User: What is the target?

Model: It is HypA, a hydrogenase maturation factor from Frankiaceae.

User: Which site does the binder address, and what are the sequences?

Model: The binder, a nanobody, meets an N-terminal helix and the neighbouring strands and loops. All structures and binding effects here are computed, not measured.

Target: MHEMGVTTEIVERVSDRLASAAPPGAKVAAVRLEIGRLSGYTAESVRGCFELAAAGTPLEGARLDVTEPAGHGTCRTCGHAVDVADPLATCPSCGGTDLMVQDGQQLRVLGVELAPDAPAANRAGSG

Starting binder: QVQLVESGGGLVQAGGSLKVSCAASGRTDDIFTMAWFRQAPGKEREFVSGIRRIIPPFYADSVKGRFTISRDNTKNTVSLQMDSLKPEDTAVYYCAASEALYGGTMHPSSVDYWGQGTQVTVSS

This is the structural model for those sequences.
């Protein structure tokens, strides 16, 4: 899988939302990104691609603030709940490898911080 | 609010092929990932295949090499071509959509929107 492809999709999505929700010419100071530990991507790998993907967009020069939560799972052998931090994790209770993963595979944009000159957004139809 | 409508299910003999499709409507701009799940009688709903805009599609191990997911961005349609079908592929197939990007399998709890399902039956 390609970190550049994933990163490009994130940049395009944030850029599209800015075009519809922010003043023209608004710039991004930071993007907050959740990268689940089971996604196959890391903060380090995505940051490398982000600089390239953001060039020439409103996100150029923006900070990428990443959290990397472990997934949650259940051991199919013994039934105990397991925090799953990588794909090779084993059950700490029984040593089993058959884990049912329930989350941790996501990449999610948690928020976007606009540069200091951006006016506060006030969207029509609040309610 | 996103609505997903599946079509294309049916009865087919083992070794045959079938294509199911999913049309998405409503506020689809927030959807990062579309996927197919399936549920056989008495079994849990399981992930089959997922697709995103840019990066390559991904598949459950049980269907790799036999199933191909594709999308038509102009029609907001995702399709699953199922070849070399086996009786164990018999299930209700559900279209699914998420606002998160996924690089591997998905759990049903990660799904934001579900379709109604379409039955696929593979006879021996």
């Amino acid at each position: 899988m390609h970190e550049m492809g994933v990163t490009t999709e994130i940049v395009e999505r944030v850029s599209d939302r800015l075009a519809s929700a922010a003043p023209p010419g608004a710039k991004v100071a930071a993007v907050r990104l959740e990268i689940g530990r089971l996604s196959g991507y890391t903060a380090e790998s995505v940051r490398g691609c982000f600089e390239l993907a953001a060039a020439g967009t409103p996100l150029e020069g923006a900070r990428l603030d990443v959290t990397e939560p472990a997934g949650h799972g259940t051991c199919r052998t013994c039934g105990h709940a397991v925090d799953v931090a990588d794909p090779l994790a084993t059950c700490p209770s029984c040593g089993g490898t058959d884990l049912m993963v329930q989350d941790g595979q996501q990449l999610r944009v948690l928020g976007v911080e606009l540069a200091p000159d951006a006016p506060a957004a006030n969207r029509a139809g609040s309610g | 609010q996103v609505q997903l409508v599946e079509s294309g299910g049916g009865l087919v003999q083992a070794g045959g092929s079938l294509k199911v499709s999913c049309a998405a409507s409503g506020r689809t701009d927030d959807i990062f990932t579309m996927a197919w799940f399936r549920q056989a009688p008495g079994k849990e709903r399981e992930f089959v295949s997922g697709i995103r805009r840019i990066i390559p599609p991904f598949y459950a191990d049980s269907v790799k090499g036999r199933f191909t997911i594709s999308r038509d961005n102009t029609k907001n349609t995702v399709s699953l071509q199922m070849d070399s079908l086996k009786p164990e592929d018999t299930a209700v197939y559900y279209c699914a959509a998420s606002e998160a990007l996924y690089g591997g399998t998905m759990h049903p709890s990660s799904v934001d929107y579900w379709g109604q399902g379409t039955q696929v039956t593979v006879s021996s």

Numbering is sequential along each chain. The binder's CDR1 lies by target R13 and R17, its CDR2 along target G5 to E9, and its CDR3 by target Q102 to R108. Each trial is compared with the parent sequence, the best design so far.

User: Does A100V in CDR3 make the association less stable?

Model: Yes, it is predicted to. Binder A100 grazes target Q106, L107 and R108. The variant cannot be placed reliably, so crowding by the branched valine is only a guess.

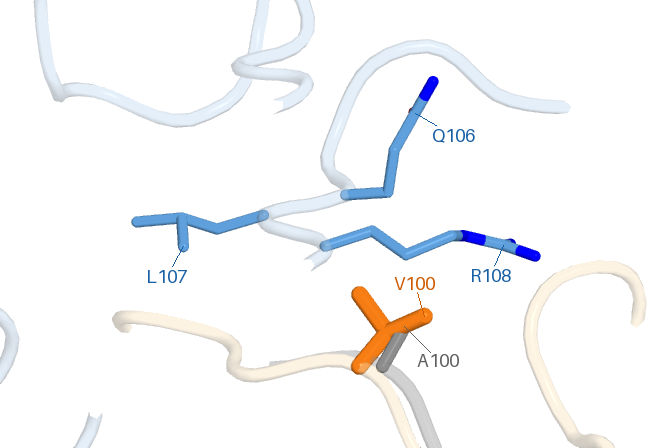
A100V beside target Q106, L107 and R108, with the old side chain gray, the new one orange and target residues blue. In every panel, a dashed line is a polar contact in that particular model; the description keeps to bonds found in a majority of the models.

User: Characterise the binding outcome of D29L in CDR1.

Model: Predicted binding is impaired. Binder D29 forms a backbone hydrogen bond to target R13. No dependable pose emerges, but an acid may suit this arginine-bearing stretch better than leucine.

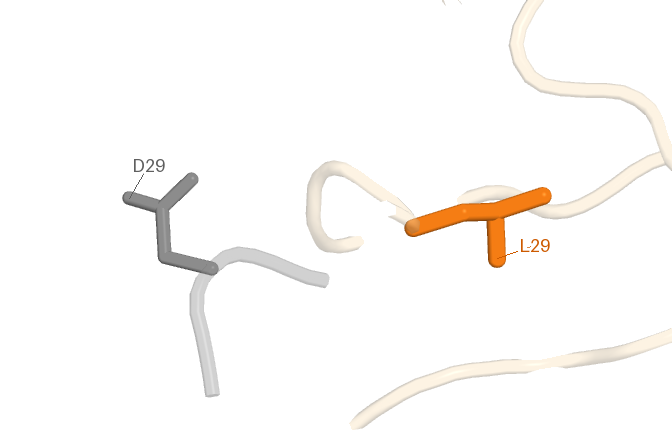
D29L overlaid on the earlier pose, with no target residue near enough to draw.

User: How does S110G in CDR3 look for binding?

Model: Very poor; modelled binding deteriorates sharply. Binder S110 only brushes target Q102, which hardly explains the loss, and the variant's pose is uncertain. Glycine might loosen the loop.

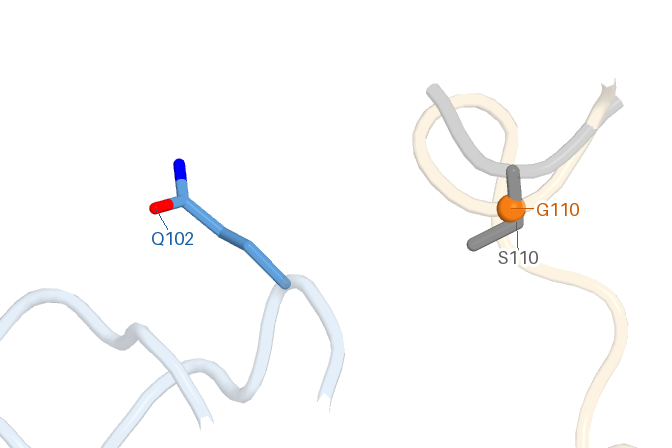
S110G beside target Q102.

User: How should D29G with R53L and P56V rank against the parent sequence?

Model: Below it in predicted binding. Besides D29, this replaces two binder CDR2 residues: R53, whose backbone hydrogen bond reaches target E9, and P56, which has no consistent contact. Leucine would remove a positive charge near target R13, but without a trustworthy pose the effects cannot be separated.

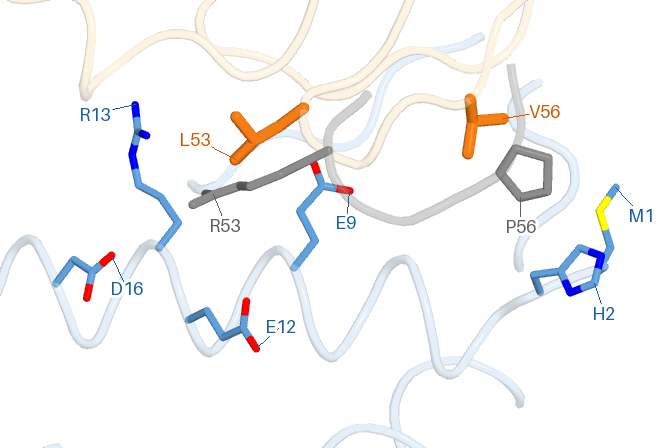
R53L and P56V near target H2, E9, E12, R13 and D16.

User: How do F32D and S110K alter the interaction?

Model: The computed interaction is greatly diminished, with no reliable pose. Binder F32 in CDR1 rests against target R13, and aspartate gives up that aromatic surface. Lysine also brings a charge near target Q102, so either mutation could be responsible.

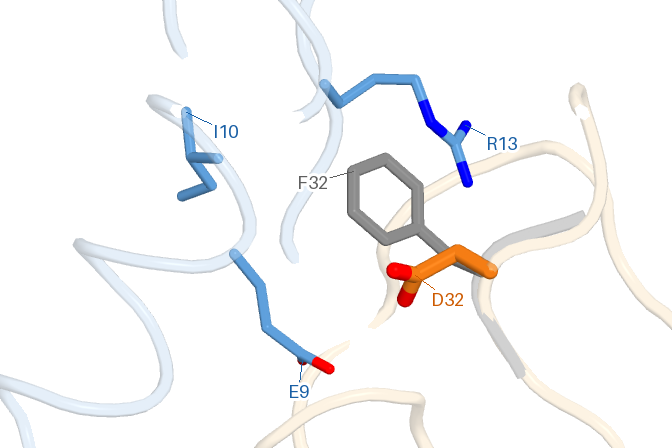
F32D overlaid on the earlier pose, with target E9, I10 and R13.

User: Categorise R52G with T105I by its effect on affinity.

Model: Affinity-reducing, by prediction. Binder R52 in CDR2 skims target E9, and binder T105 in CDR3 skims target Q105. The variant's placement is unresolved, and such faint contacts explain little.

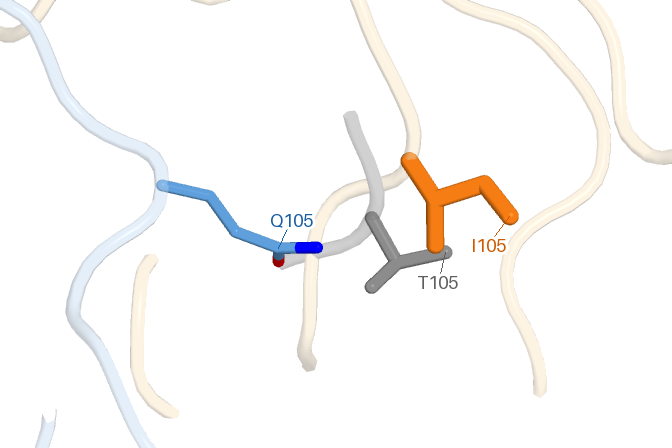
T105I beside target Q105.

User: Does I54R in CDR2 make the association less stable?

Model: No, the modelled association becomes more stable. Binder I54 lies against target T8 and E9. Arginine keeps that packing, adds target G5 and forms a salt bridge with target E12, while binder F32 gains contact with target I10. A long stem with a positive tip seems to suit this acidic patch. This variant becomes the parent sequence.

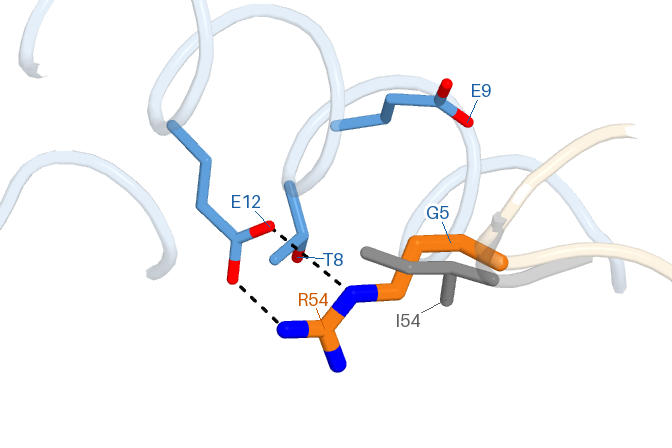
I54R with target G5, T8, E9 and E12.

User: What is the binding outcome of D30R, R52K and I55Y together?

Model: Severely impaired binding is predicted. Binder D30 pairs with target R17, so arginine could turn attraction into repulsion. However, binder I55 sits against target H2 and V6, where tyrosine may be too bulky, and R52 changes too. No credible pose settles the matter.

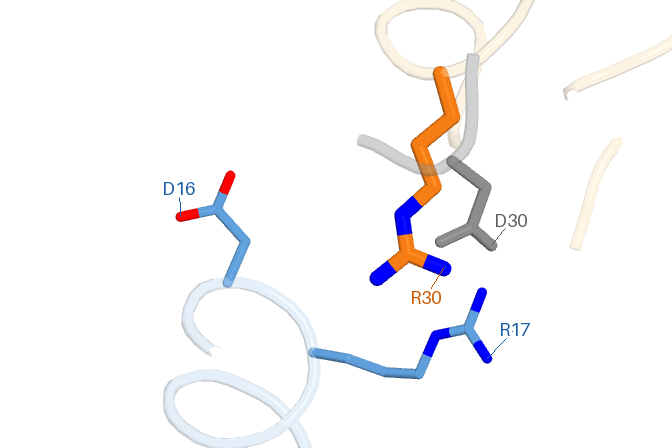
D30R near target D16 and R17.

User: How does T105L look?

Model: Very poor, with much weaker predicted binding. Leucine loses the threonine's light touch on target Q105, and the binder shifts. Binder E99 gains bonds to target R13 and R17, but binder F32 loses its packing with target I10, and binder R54 with target T8 and E9. The new contacts apparently fail to compensate.

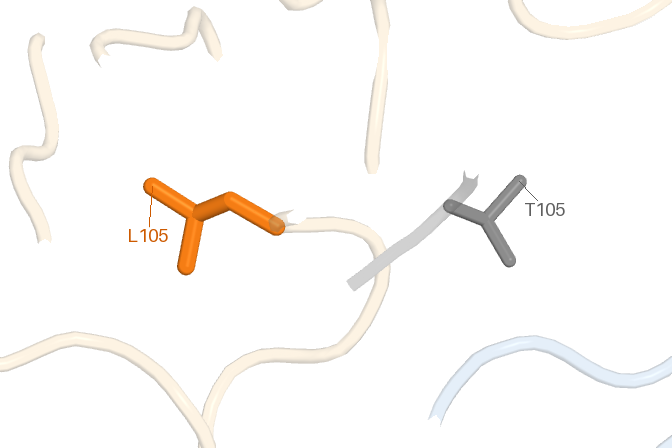
T105L with the old binder overlaid on the new pose and no target residue near enough to draw.

User: Where does F58N with T105I rank?

Model: Above the parent sequence in computed binding, so both mutations carry forward. Binder position 58 in CDR2 has no lasting contact either way, and isoleucine, like threonine, just grazes target Q105. Binder L101 trades packing on target E9 for target L107, perhaps a better nonpolar match. These contacts do not identify which mutation helps, and T105I also belonged to a losing pair, with R52G.

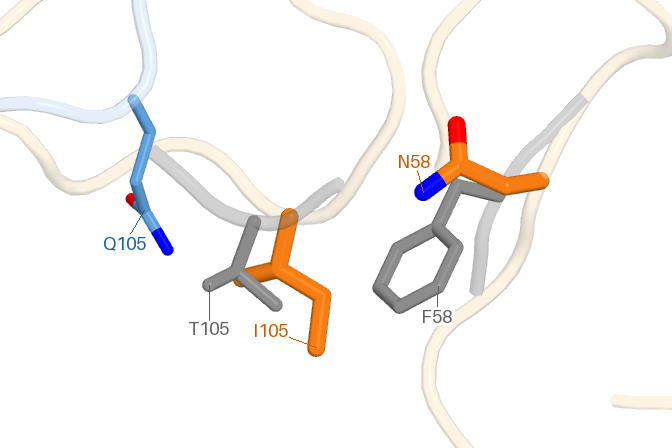
T105I and F58N, with target Q105.

User: How do I31V, F32W and E99N alter the interaction?

Model: The predicted interaction is enhanced. Binder V31 keeps the backbone hydrogen bond to target R13. Binder F32 contacts target E9, I10 and R13; tryptophan covers I10, R13 and V109 and adds a backbone hydrogen bond to R13. In CDR3, binder N99 hydrogen-bonds to target R108, which glutamate only brushes. Binder D29 also gains a salt bridge with target R17, and binder L101 returns its packing from target L107 to E9. The larger ring plausibly bridges helix and strand, though no mutation is isolated. All three join the parent sequence.

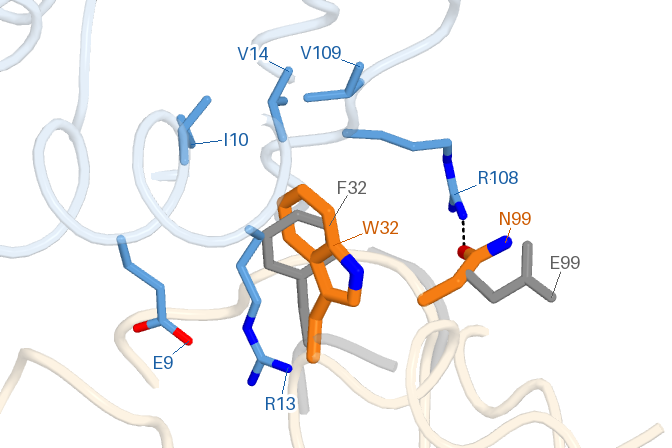
F32W and E99N with target I10, R13, R108 and V109.

User: How would you categorise R54K, A100G and L101E?

Model: Strongly affinity-reducing in the prediction. Binder K54 retains the salt bridge with target E12 but loses arginine's packing. Binder G100 swaps packing on target R108 for a backbone bond to target V109. Binder E101 pairs with target R108, abandoning leucine's contacts with target E9 and I10. The binder moves, and both CDR1 salt bridges to target R17 break. Gains on the strand seem not to repay losses on the helix.

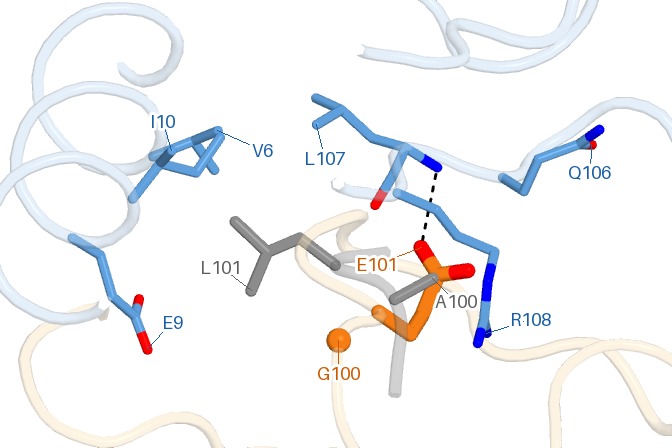
L101E and A100G near target E9, I10, L107, R108 and V109.

User: Do W32F, L101I and H107N make the association less stable?

Model: Yes, far less stable by prediction. Binder W32 reaches target V109, binder L101 covers target E9 and I10, and binder H107 lies against target V101 and Q102. Smaller or differently branched side chains may fit these surfaces poorly, but the pose is too uncertain to tell.

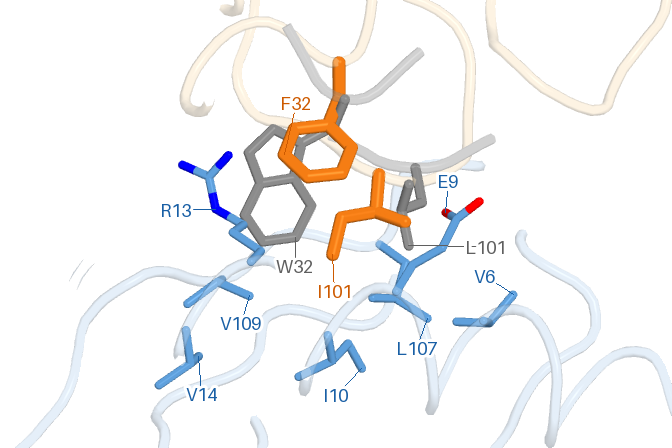
L101I and W32F near target E9, I10, R13, L107 and V109.

User: Characterise W32V, A100Q and L101H.

Model: Modelled binding is impaired, and the binder repositions. Binder V32 packs only against target R13. Binder Q100 gains a backbone bond to target V109, while binder H101 moves to target Q106, losing leucine's backbone bond to target L107. Neither position 32 nor 101 now covers target I10, a possible cause.

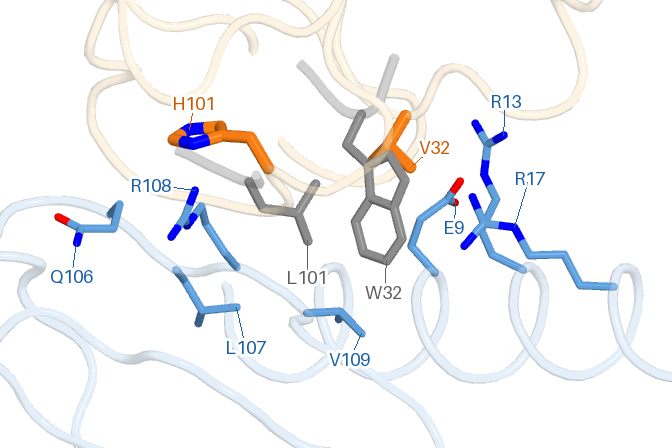
L101H and W32V near target E9, R13, Q106, L107 and V109.

User: How do V31I, N99Y and Y102F look together?

Model: Very poor; computed binding falls steeply, with no dependable pose. Tyrosine may disrupt binder N99's hydrogen bond to target R108, and binder Y102 loses its hydroxyl beside target Q105 and Q106. Isoleucine at binder position 31 is tolerated in earlier designs, making it a less likely cause.

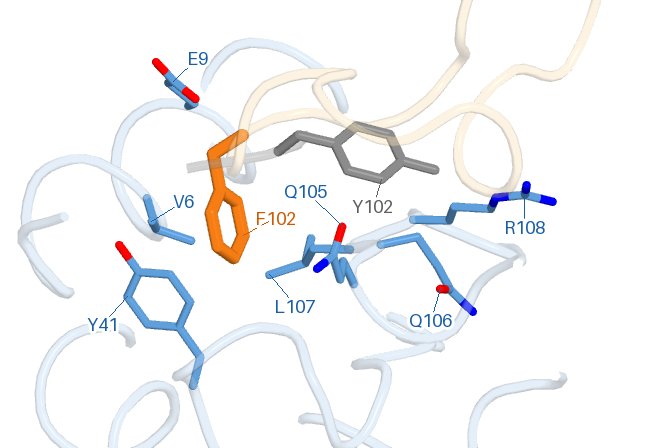
Y102F near target Y41, Q105, Q106 and L107.

User: How does A100D with L101I rank?

Model: Far below the parent sequence in predicted binding. Binder A100 sits against target R108, where aspartate offers the opposite charge but needs more room. Isoleucine could disturb binder L101's fit against target E9 and I10. With the pose unresolved, both explanations remain tentative.

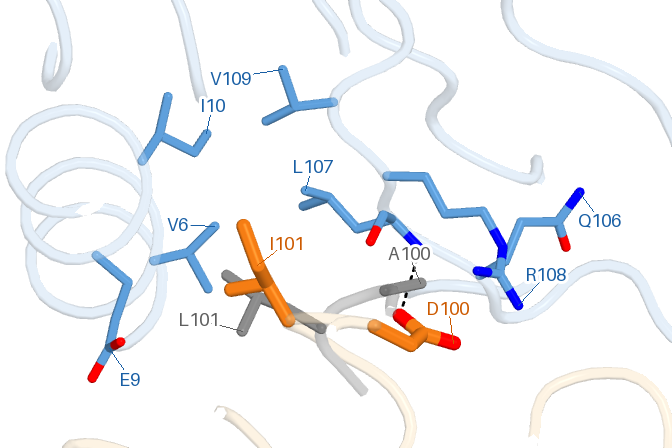
L101I and A100D near target E9, I10, L107 and R108.

User: Which design is best overall?

Model: The one carrying I31V, F32W, I54R, F58N, E99N and T105I. Its predicted binding is far better than the starting binder's, and its modelled interface is confident.

Final binder: QVQLVESGGGLVQAGGSLKVSCAASGRTDDVWTMAWFRQAPGKEREFVSGIRRRIPPNYADSVKGRFTISRDNTKNTVSLQMDSLKPEDTAVYYCAASNALYGGIMHPSSVDYWGQGTQVTVSS

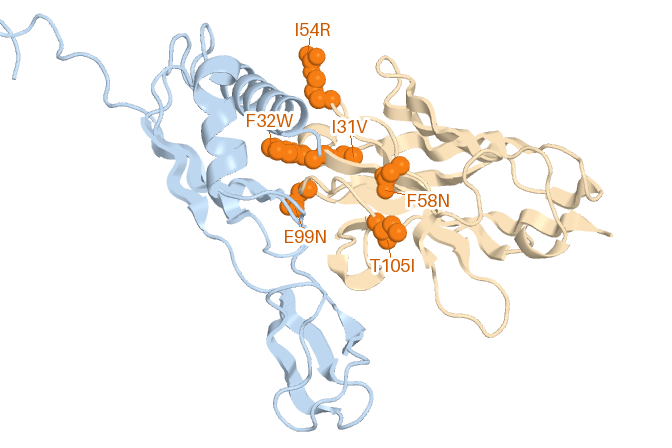
The final complex, with the target pale blue, the binder pale orange and side chains differing from the start as orange spheres.

User: What does this target want from a binder?

Model: The predictions favor matching the helix's charges: acids at binder positions 29 and 30 for target R17, and arginines at 53 and 54 for target E12 and its neighbours. They also favor covering target I10, with a large aromatic at binder position 32 and leucine at 101, whose backbone pairs with target L107.

Around that core, the best design uses binder I55 against target V6, a polar N99 and small A100 at target R108, and Y102 and H107 against the glutamine-rich target loop. The predictions argue against the single mutations D29L, A100V, S110G and T105L. Reversing the charge at binder position 30, shrinking W32 or replacing L101 also looks unfavorable, although that evidence comes only from combined mutations.